Researcher: The target is an ImmA/IrrE family metallo-endopeptidase from Mogibacterium.

Target sequence: MTRYEKLLAEYEDRVSVYERPSLIDGFIIDDCILINTHLTESEKLCILAEELGHYETSVGDLTFLDSIPKLKQEYRARKWGIEKICPYSTIQTAISNGCSNVYELSEELDLSVNFLNEALRYYNFI

Starting antibody Fv, numbered sequentially along each chain: VH: EVQLQESGPGLVQPSQSLSITCTVSGFSLTKHAVHWVRQSPGKGLEWLGVIYAKGKQNYNAAFISRLSISKDNSKSQVFFKMNSLQTNDTAIYFCVRLAGLLVTTSYWGQGTLVTVSA VL: DVLMTQTPLSLPVSLGDQASISCRSSQTEYAEDLYYYLEWYLQKPGQSPKLLIYKGSNRESGVPDRFSGSGSGTDFTLKISRVEAADLGVYYCFQNFLGPGTFGGGTKLEIK

In silico complex, binder last:
């Protein structure tokens, strides 16, 4: 199973995930997630983690979500997604196994370069 | 102490192949990439290619048709081979361990001068 | 391959002057991220290049604080606040973001 398929399976009882052609990469409404079917497997994994971040950080109260700025909501979701699919120890292990730049990490971890640069900044590697 | 040392032929005739051996010490080729860089009066520093810790290569597009890089991890040696040399390939050739995500410095060999002349 | 365009090619200064060296990347996708994979080197005659700045703005051990690196978009700058004789030589920018790596064409810092 791919990393994307494993994450889908973990949440199959809590969210419904649909793959459709789309102009945007993904979004969530309530417990329904749409992912652009034209993304690569690594991109789909990264987008799914981000949308699950919105699911997990929205405590289920839409009034609370409306009460905080959109930028802060995106940060909370992104933080959750990074820690879920790219823990600090995962990056440490990849570096100790010979990854020296973001290109090598992307190949080793099967994550998009954009997602990895966000994770590297989040953990203060860069 | 991290060290890299190039060993090459010095003088090469046009159309011949160049072979350079980089011998490393103080680190493992299974943990670090080794890059190749040359320096010429006309072009300054040129990045030529890399062999990564896991053995994958990547090359400067201008050299990909005539350059190959290989290594022997157990001998701590990296091998550089470039075919079809011309006089404008006259340069100092370096093997280099560049800075990475955790490594905050670079280590350069002393360089080996390769002169291409008839 | 990413083109790194360095300006000026030659920078004559007097000792004690401020010097500013520019490097521009042809890479527009992820341009803000490339800065964190940018390095600056100084090469003195007869020596191998030496790393001055890594990850855009971090000084290598032993590099004086009169050296500073900065960047915005695809444009990157090395500044030397008070040029000393030991600073003379050729400066190169280098990126190693999404292989292959590439050097700028170099800037010779020299006395007027």
């Amino acid at each position: 199973m791919t990393r994307y398929e494993k994450l889908l399976a973990e949440y199959e009882d809590r969210v419904s995930v649909y793959e459709r052609p789309s102009l945007i990469d993904g979004f969530i409404i309530d417990d329904c997630i749409l992912i652009n079917t034209h993304l690569t497997e690594s991109e789909k994994l990264c987008i799914l983690a981000e949308e699950l971040g919105h699911y997990e950080t929205s405590v289920g109260d839409l009034t609370f979500l409306d009460s905080i700025p959109k930028l802060k909501q995106e940060y909370r979701a992104r933080k959750w997604g990074i820690e879920k699919i790219c823990p600090y120890s995962t990056i440490q292990t990849a570096i100790s196994n010979g990854c020296s730049n973001v290109y090598e990490l992307s190949e080793e971890l099967d994550l998009s370069v954009n997602f990895l640069n966000e994770a590297l900044r989040y953990y203060n590697f860069i | 102490e991290v060290q890299l040392q190039e060993s090459g032929p010095g003088l090469v005739q046009p159309s011949q192949s160049l072979s350079i051996t980089c011998t490393v010490s103080g680190f493992s080729l299974t943990k670090h990439a080794v890059h190749w860089v040359r320096q010429s009066p006309g072009k300054g520093l040129e990045w030529l290619g890399v062999i990564y810790a896991k053995g994958k290569q990547n090359y400067n597009a201008a050299f990909i048709s005539r350059l190959s890089i290989s290594k022997d991890n157990s001998k701590s040696q990296v091998f550089f081979k470039m075919n079809s040399l011309q006089t404008n390939d006259t340069a100092i050739y370096f093997c280099v361990r560049l800075a990475g995500l955790l490594v905050t410095t670079s280590y350069w060999g002393q360089g080996t001068l390769v002169t291409v002349s008839a | 391959d990413v083109l790194m365009t360095q300006t000026p090619l030659s920078l004559p200064v007097s000792l004690g002057d401020q010097a500013s060296i520019s490097c521009r990347s042809s890479q527009t996708e992820y341009a803000e991220d490339l800065y964190y994979y940018l390095e600056w080197y100084l090469q003195k005659p007869g020596q191998s290049p030496k790393l001055l700045i890594y990850k855009g703005s971090n000084r290598e051990s032993g590099v004086p604080d009169r050296f500073s690196g900065s960047g915005s978009g695809t444009d990157f700058t090395l500044k030397i606040s008070r040029v000393e004789a030991a600073d003379l030589g050729v400066y190169y920018c280098f990126q190693n973001f999404l292989g292959p790596g590439t050097f700028g064409g170099g800037t010779k810092l020299e006395i007027k």

Modeller: Every structure and binding outcome here is a computational prediction, not a measurement.

Researcher: Is combining HC Y52M, HC K56Y and LC K55L expected to enhance or reduce affinity?

Modeller: Expected to reduce it greatly. HC and LC mark the binder's heavy and light chains; unmarked residues are the target's. HC Tyr52 originally rests against Glu104, HC Lys56 hydrogen-bonds to Tyr103, and LC Lys55 to the Phe125 backbone. The variant has no reliable pose, so blame cannot be apportioned.

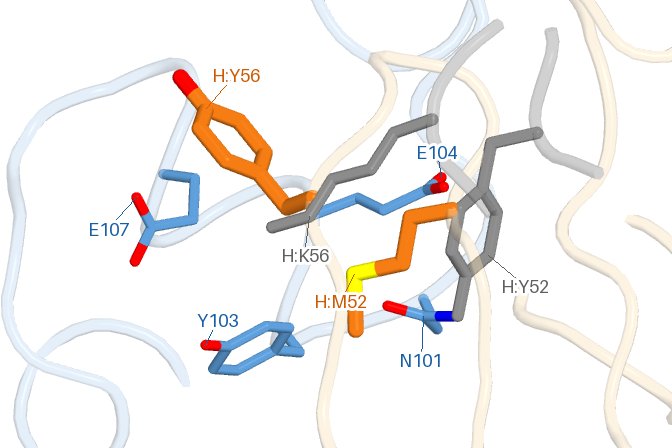
HC Y52M and K56Y near Tyr103 and Glu104, with old side chains gray, new ones orange and target residues blue. Each close-up shows one of several predicted models, with close polar atoms joined by dashes; a bond that most other predictions lack is treated as absent in the text.

Researcher: How do HC K56A, LC D33L and LC Y37Q alter recognition?

Modeller: Predicted recognition worsens sharply, with no dependable pose. Besides HC Lys56's bond, this removes LC Asp33's salt bridge to Arg121 and LC Tyr37's ring against Val102 and Ile126. Both LC residues also hydrogen-bond to Asn117 in the incumbent, our best design so far.

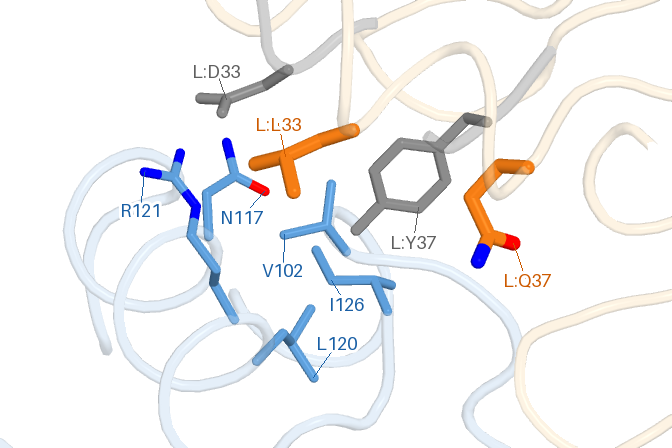
LC Y37Q and D33L near Val102, Asn117 and Arg121.

Researcher: Claim: LC N96T binds better than the incumbent. Agree?

Modeller: Disagree; it is predicted to bind far worse. LC Asn96, in CDR-L3, only grazes Asn101, so contacts don't explain why the pose becomes uncertain. Threonine's branching might disturb the loop.

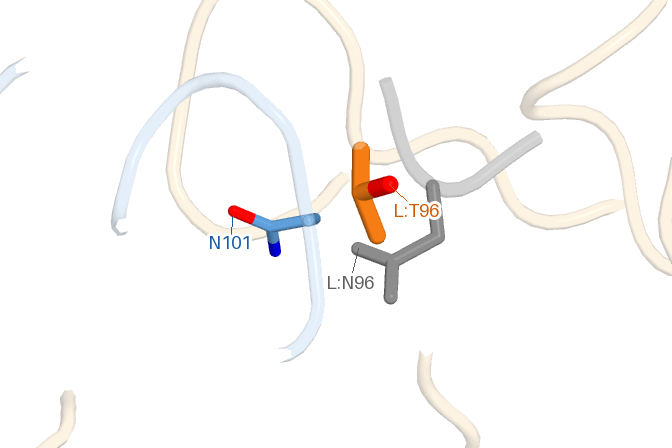
LC N96T beside Asn101.

Researcher: Do HC L101Y, LC Y30V and LC Y37V improve binding?

Modeller: No, a large predicted regression. HC Leu101, in CDR-H3, sits among Ile95, Leu105 and Leu120, LC Tyr30 lies against Asn114, and LC Tyr37 reaches Val102 and Asn117. With all three replaced, no trustworthy pose emerges.

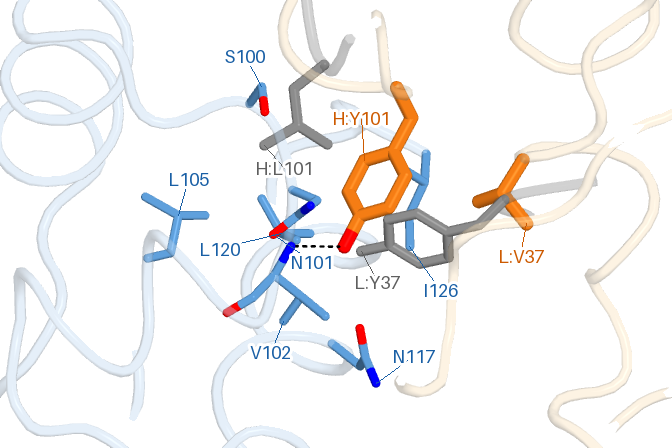
HC L101Y and LC Y37V near Val102, Leu105 and Asn117.

Researcher: Tighter or looser after HC L101Y alone?

Modeller: Tighter, as modelled, and it becomes the incumbent. Tyrosine keeps leucine's packing partners, adds Phe125 and Ile126, and exchanges a backbone hydrogen bond with Ser100 for a bond to the Val102 backbone. The larger ring probably fills this hydrophobic pocket better. LC Asn96 also gains a hydrogen bond to Asn101. The previous step's loss therefore seems to involve one or both valines.

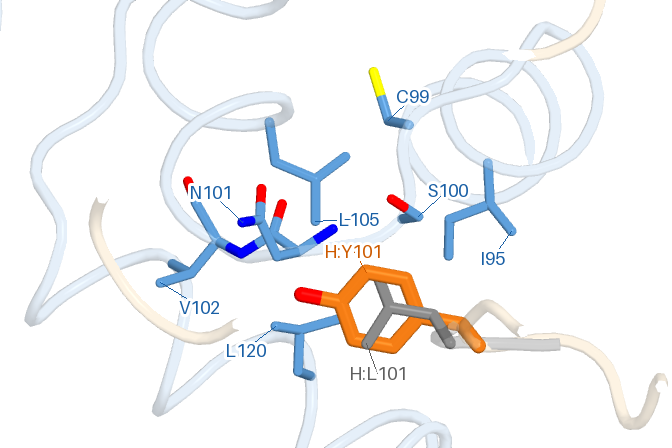
HC L101Y among Ile95, Val102, Leu105 and Leu120.

Researcher: Is LC L34G expected to enhance or reduce affinity?

Modeller: Expected to reduce it. Neither residue makes lasting target contact, so the cause is unclear; glycine may loosen CDR-L1.

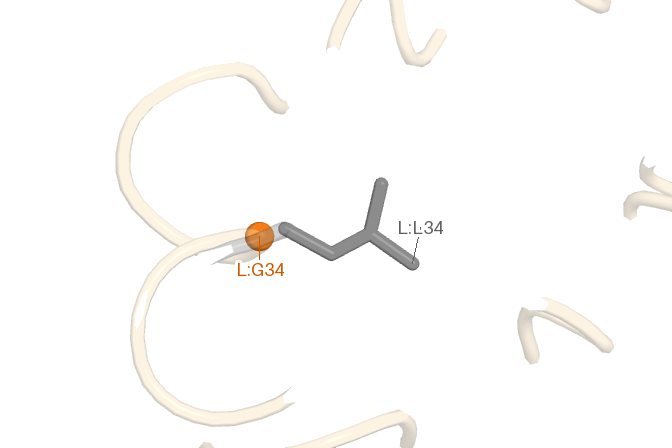
LC L34G, with no target residue near enough to draw.

Researcher: How does LC Y30S alter recognition?

Modeller: Predicted recognition is essentially unchanged, so the incumbent stays. Packing against Val113 and Asn114 gives way to a hydrogen bond with Asn114, apparently an even trade.

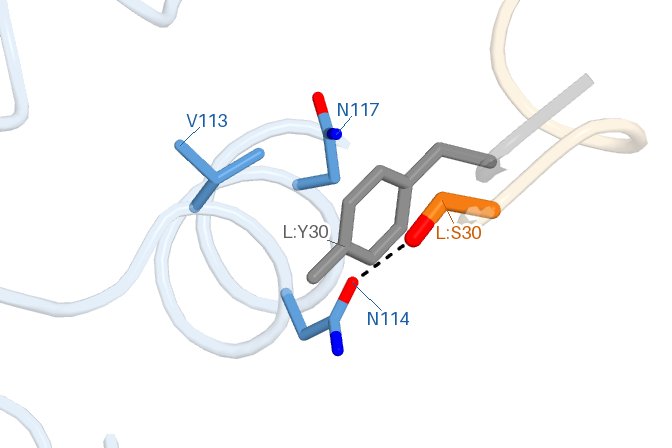
LC Y30S near Val113 and Asn114.

Researcher: Claim: LC D33Y beats the incumbent. Agree?

Modeller: Agree, it is predicted to bind better and is kept. Aspartate's Arg121 salt bridge and Asn117 hydrogen bond go, but tyrosine lies along the helix over Asn114, Asn117, Glu118 and Arg121, hydrogen-bonding to Asn114 and Glu118. Broader coverage seems to outweigh the charge pair.

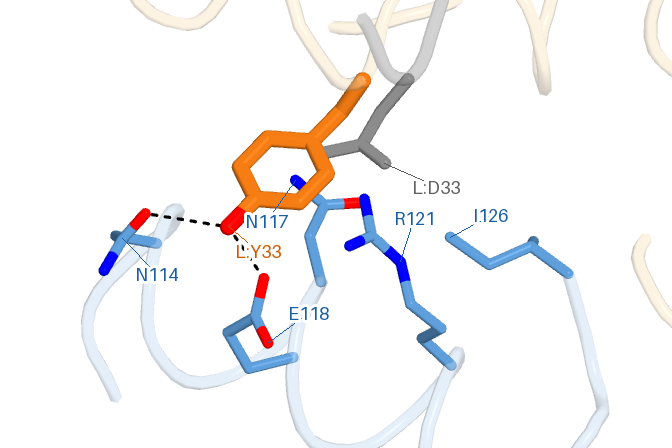
LC D33Y against Asn114, Asn117, Glu118 and Arg121.

Researcher: Do HC G100D, HC Y101L and LC Y30T improve binding?

Modeller: No, a predicted regression. HC Asp100 presses on Ser100, which glycine only brushed, but HC Leu101 loses Phe125, Ile126 and the Val102 bond, and LC Thr30 scarcely reaches Asn114. The emptier pocket is a plausible cause, though not isolated here.

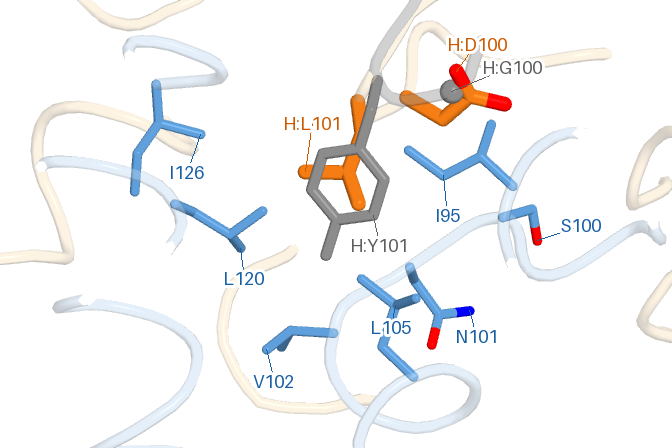
HC Y101L and G100D near Ser100, Val102 and Ile126.

Researcher: Tighter or looser after HC L102I, LC Y33D and LC Y37N?

Modeller: Much looser in the prediction, with no credible pose. HC Leu102's fit against Ile95 and Phe125 is altered, LC Tyr33's helix coverage goes, and so does LC Tyr37, which bonds to Asn117. Any of them could contribute.

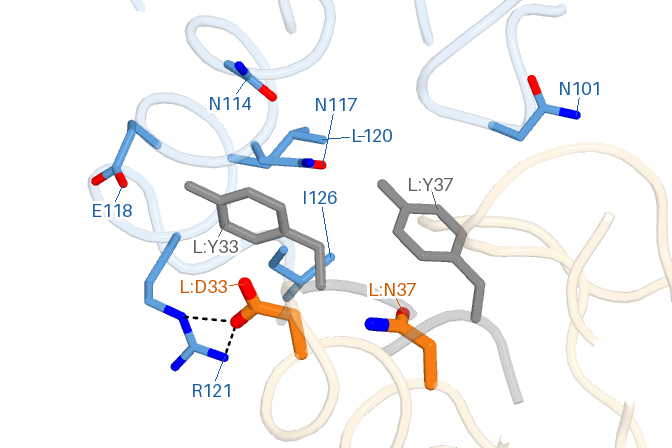
LC Y33D and Y37N near Asn101, Asn117 and Arg121.

Researcher: Are HC Y52N, LC Y36F and LC F97Y expected to enhance or reduce affinity?

Modeller: Expected to enhance it, and all three carry forward. LC Tyr97 keeps phenylalanine's packing and backbone bond with Val102, while its hydroxyl allows a new hydrogen bond to Asn117. LC Phe36 still meets Arg121 and Ile126, and HC Asn52 gives up contact with Tyr103 and Glu104. The new bond may help, but the credit belongs to the set.

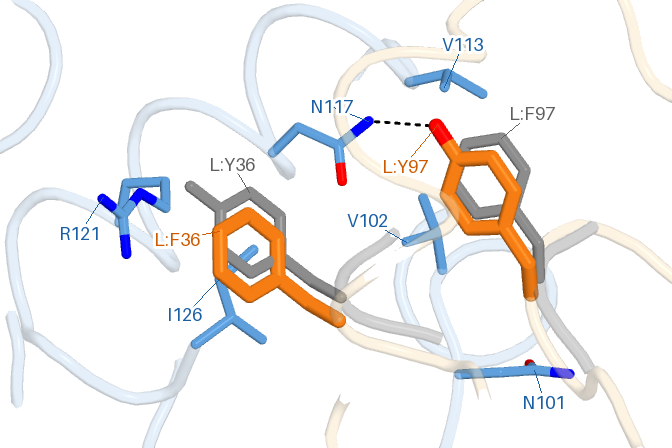
LC F97Y and Y36F near Val102, Asn117, Arg121 and Ile126.

Researcher: How do HC Y101L, LC Y33D and LC L34F alter recognition?

Modeller: Predicted recognition worsens. HC Leu101 retains only Ile95 and Leu120. LC Asp33 restores the salt bridge in place of ring packing on Arg121, and LC Phe34, like leucine, has no steady contact. Undoing two earlier gains probably explains it.

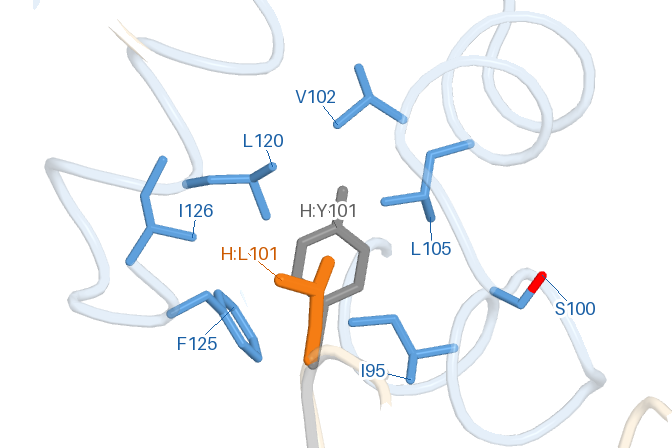
HC Y101L near Ile95, Leu120, Phe125 and Ile126.

Researcher: Claim: HC Y101R with LC Y30I and LC Y33W beats the incumbent. Agree?

Modeller: Disagree; predicted binding is far worse, and the pose is unresolved. Three tyrosines go, from the pocket and the helix bearing Asn114 and Arg121. Burying arginine's charge among hydrophobic residues could be costly, but that isn't tested alone.

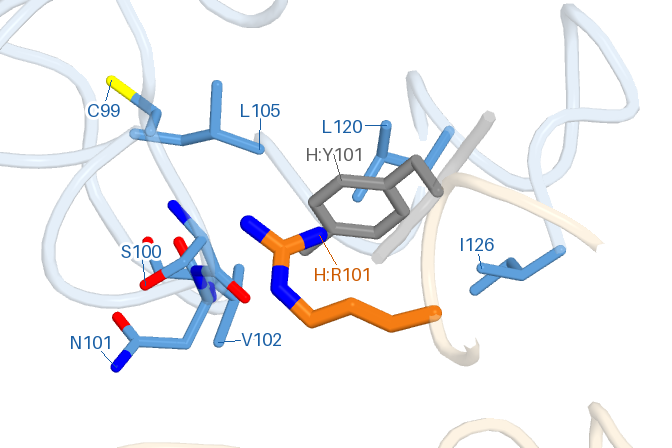
HC Y101R near Val102, Leu105 and Leu120.

Researcher: Does LC Y30F improve binding?

Modeller: No; predicted binding is about equal, and tyrosine stays. Either ring covers Val113 and Asn114, so the hydroxyl looks dispensable.

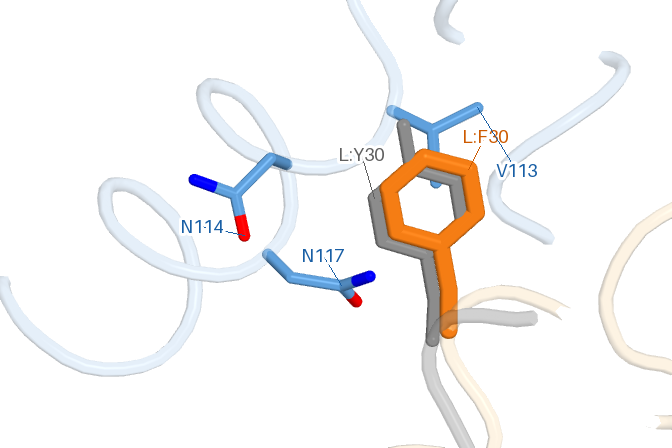
LC Y30F beside Val113 and Asn114.

Researcher: Tighter or looser after LC N96D?

Modeller: Looser, by prediction. The hydrogen bond to Asn101 disappears, and aspartate finds no stable partner. Since threonine also fared badly before that bond appeared, asparagine may support the loop's shape too.

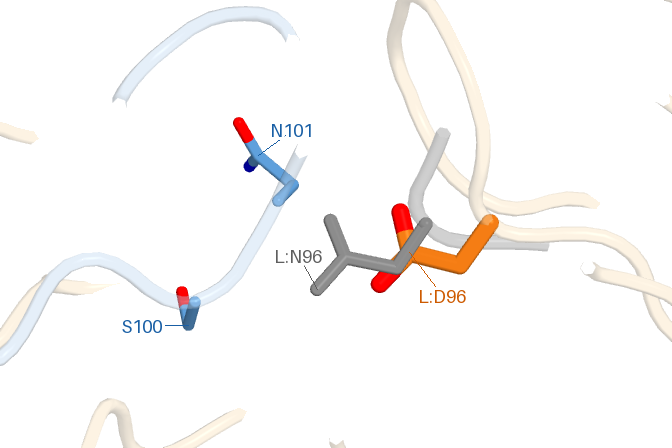
LC N96D near Ser100 and Asn101.

Researcher: Is LC Y97I expected to enhance or reduce affinity?

Modeller: Expected to reduce it. Isoleucine keeps the backbone bond with Val102 and touches Asn101, but loses the Val102 packing and Asn117 hydrogen bond. New contacts elsewhere, including HC Asn52 with Glu104, apparently don't compensate.

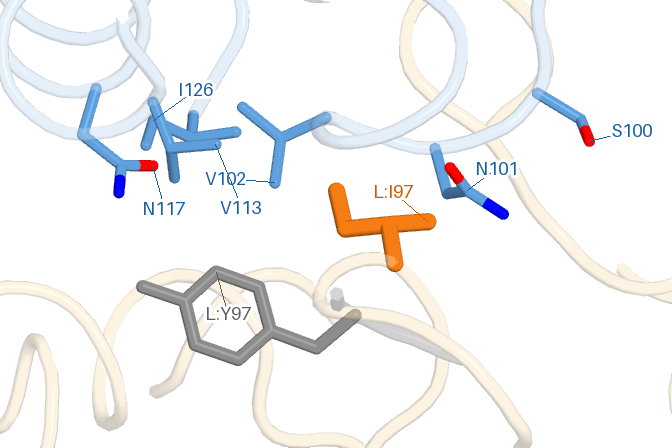
LC Y97I near Asn101, Val102 and Asn117.

Researcher: How does HC K54N alter recognition?

Modeller: Predicted recognition barely changes, so lysine stays. This CDR-H2 residue loses its Glu108 salt bridge and merely skims Asn97 and Glu108, suggesting the bridge adds little.

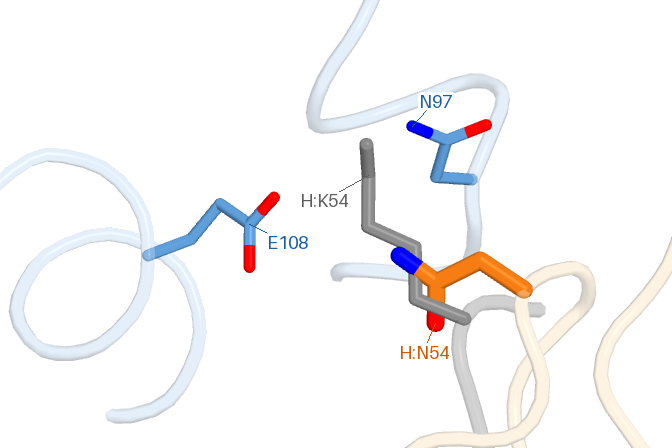
HC K54N near Asn97 and Glu108, with the old binder laid onto the new pose.

Researcher: Which design is best overall?

Modeller: The incumbent carrying HC Y52N, HC L101Y, LC D33Y, LC Y36F and LC F97Y. It has a confidently modelled interface and is predicted to bind far better than the start.

Its sequence: VH: EVQLQESGPGLVQPSQSLSITCTVSGFSLTKHAVHWVRQSPGKGLEWLGVINAKGKQNYNAAFISRLSISKDNSKSQVFFKMNSLQTNDTAIYFCVRLAGYLVTTSYWGQGTLVTVSA VL: DVLMTQTPLSLPVSLGDQASISCRSSQTEYAEYLYFYLEWYLQKPGQSPKLLIYKGSNRESGVPDRFSGSGSGTDFTLKISRVEAADLGVYYCFQNYLGPGTFGGGTKLEIK

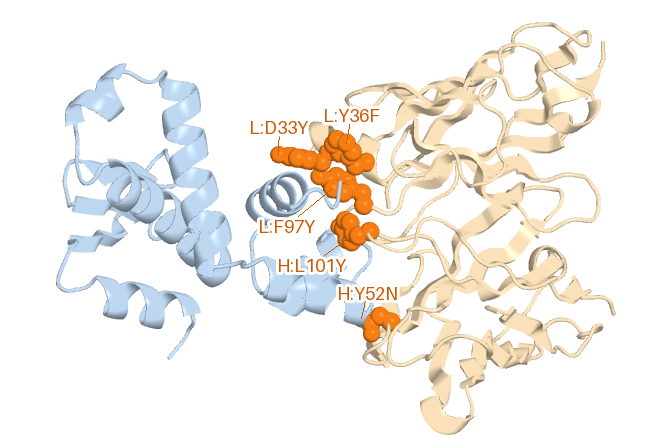
The whole final complex, target pale blue and binder pale orange, with side chains that differ from the start as orange spheres.

Researcher: What does this target want from a binder?

Modeller: The predictions favor tyrosines that pack broadly and can hydrogen-bond: HC Tyr101 in the pocket of Ile95, Leu105, Leu120, Phe125 and Ile126, LC Tyr33 along Asn117 and Arg121, and LC Tyr97 linking Val102 with Asn117. They also favor keeping LC Asn96 beside Asn101, and LC Leu34 despite its lack of contacts. LC Tyr37 looks worth preserving, though it was only replaced alongside other mutations.

LC position 30 tolerates serine or phenylalanine, and the salt bridges from HC Lys54 and LC Asp33 appear expendable. The predictions argue against leucine at HC 101, glycine at LC 34, threonine or aspartate at LC 96, and isoleucine at LC 97.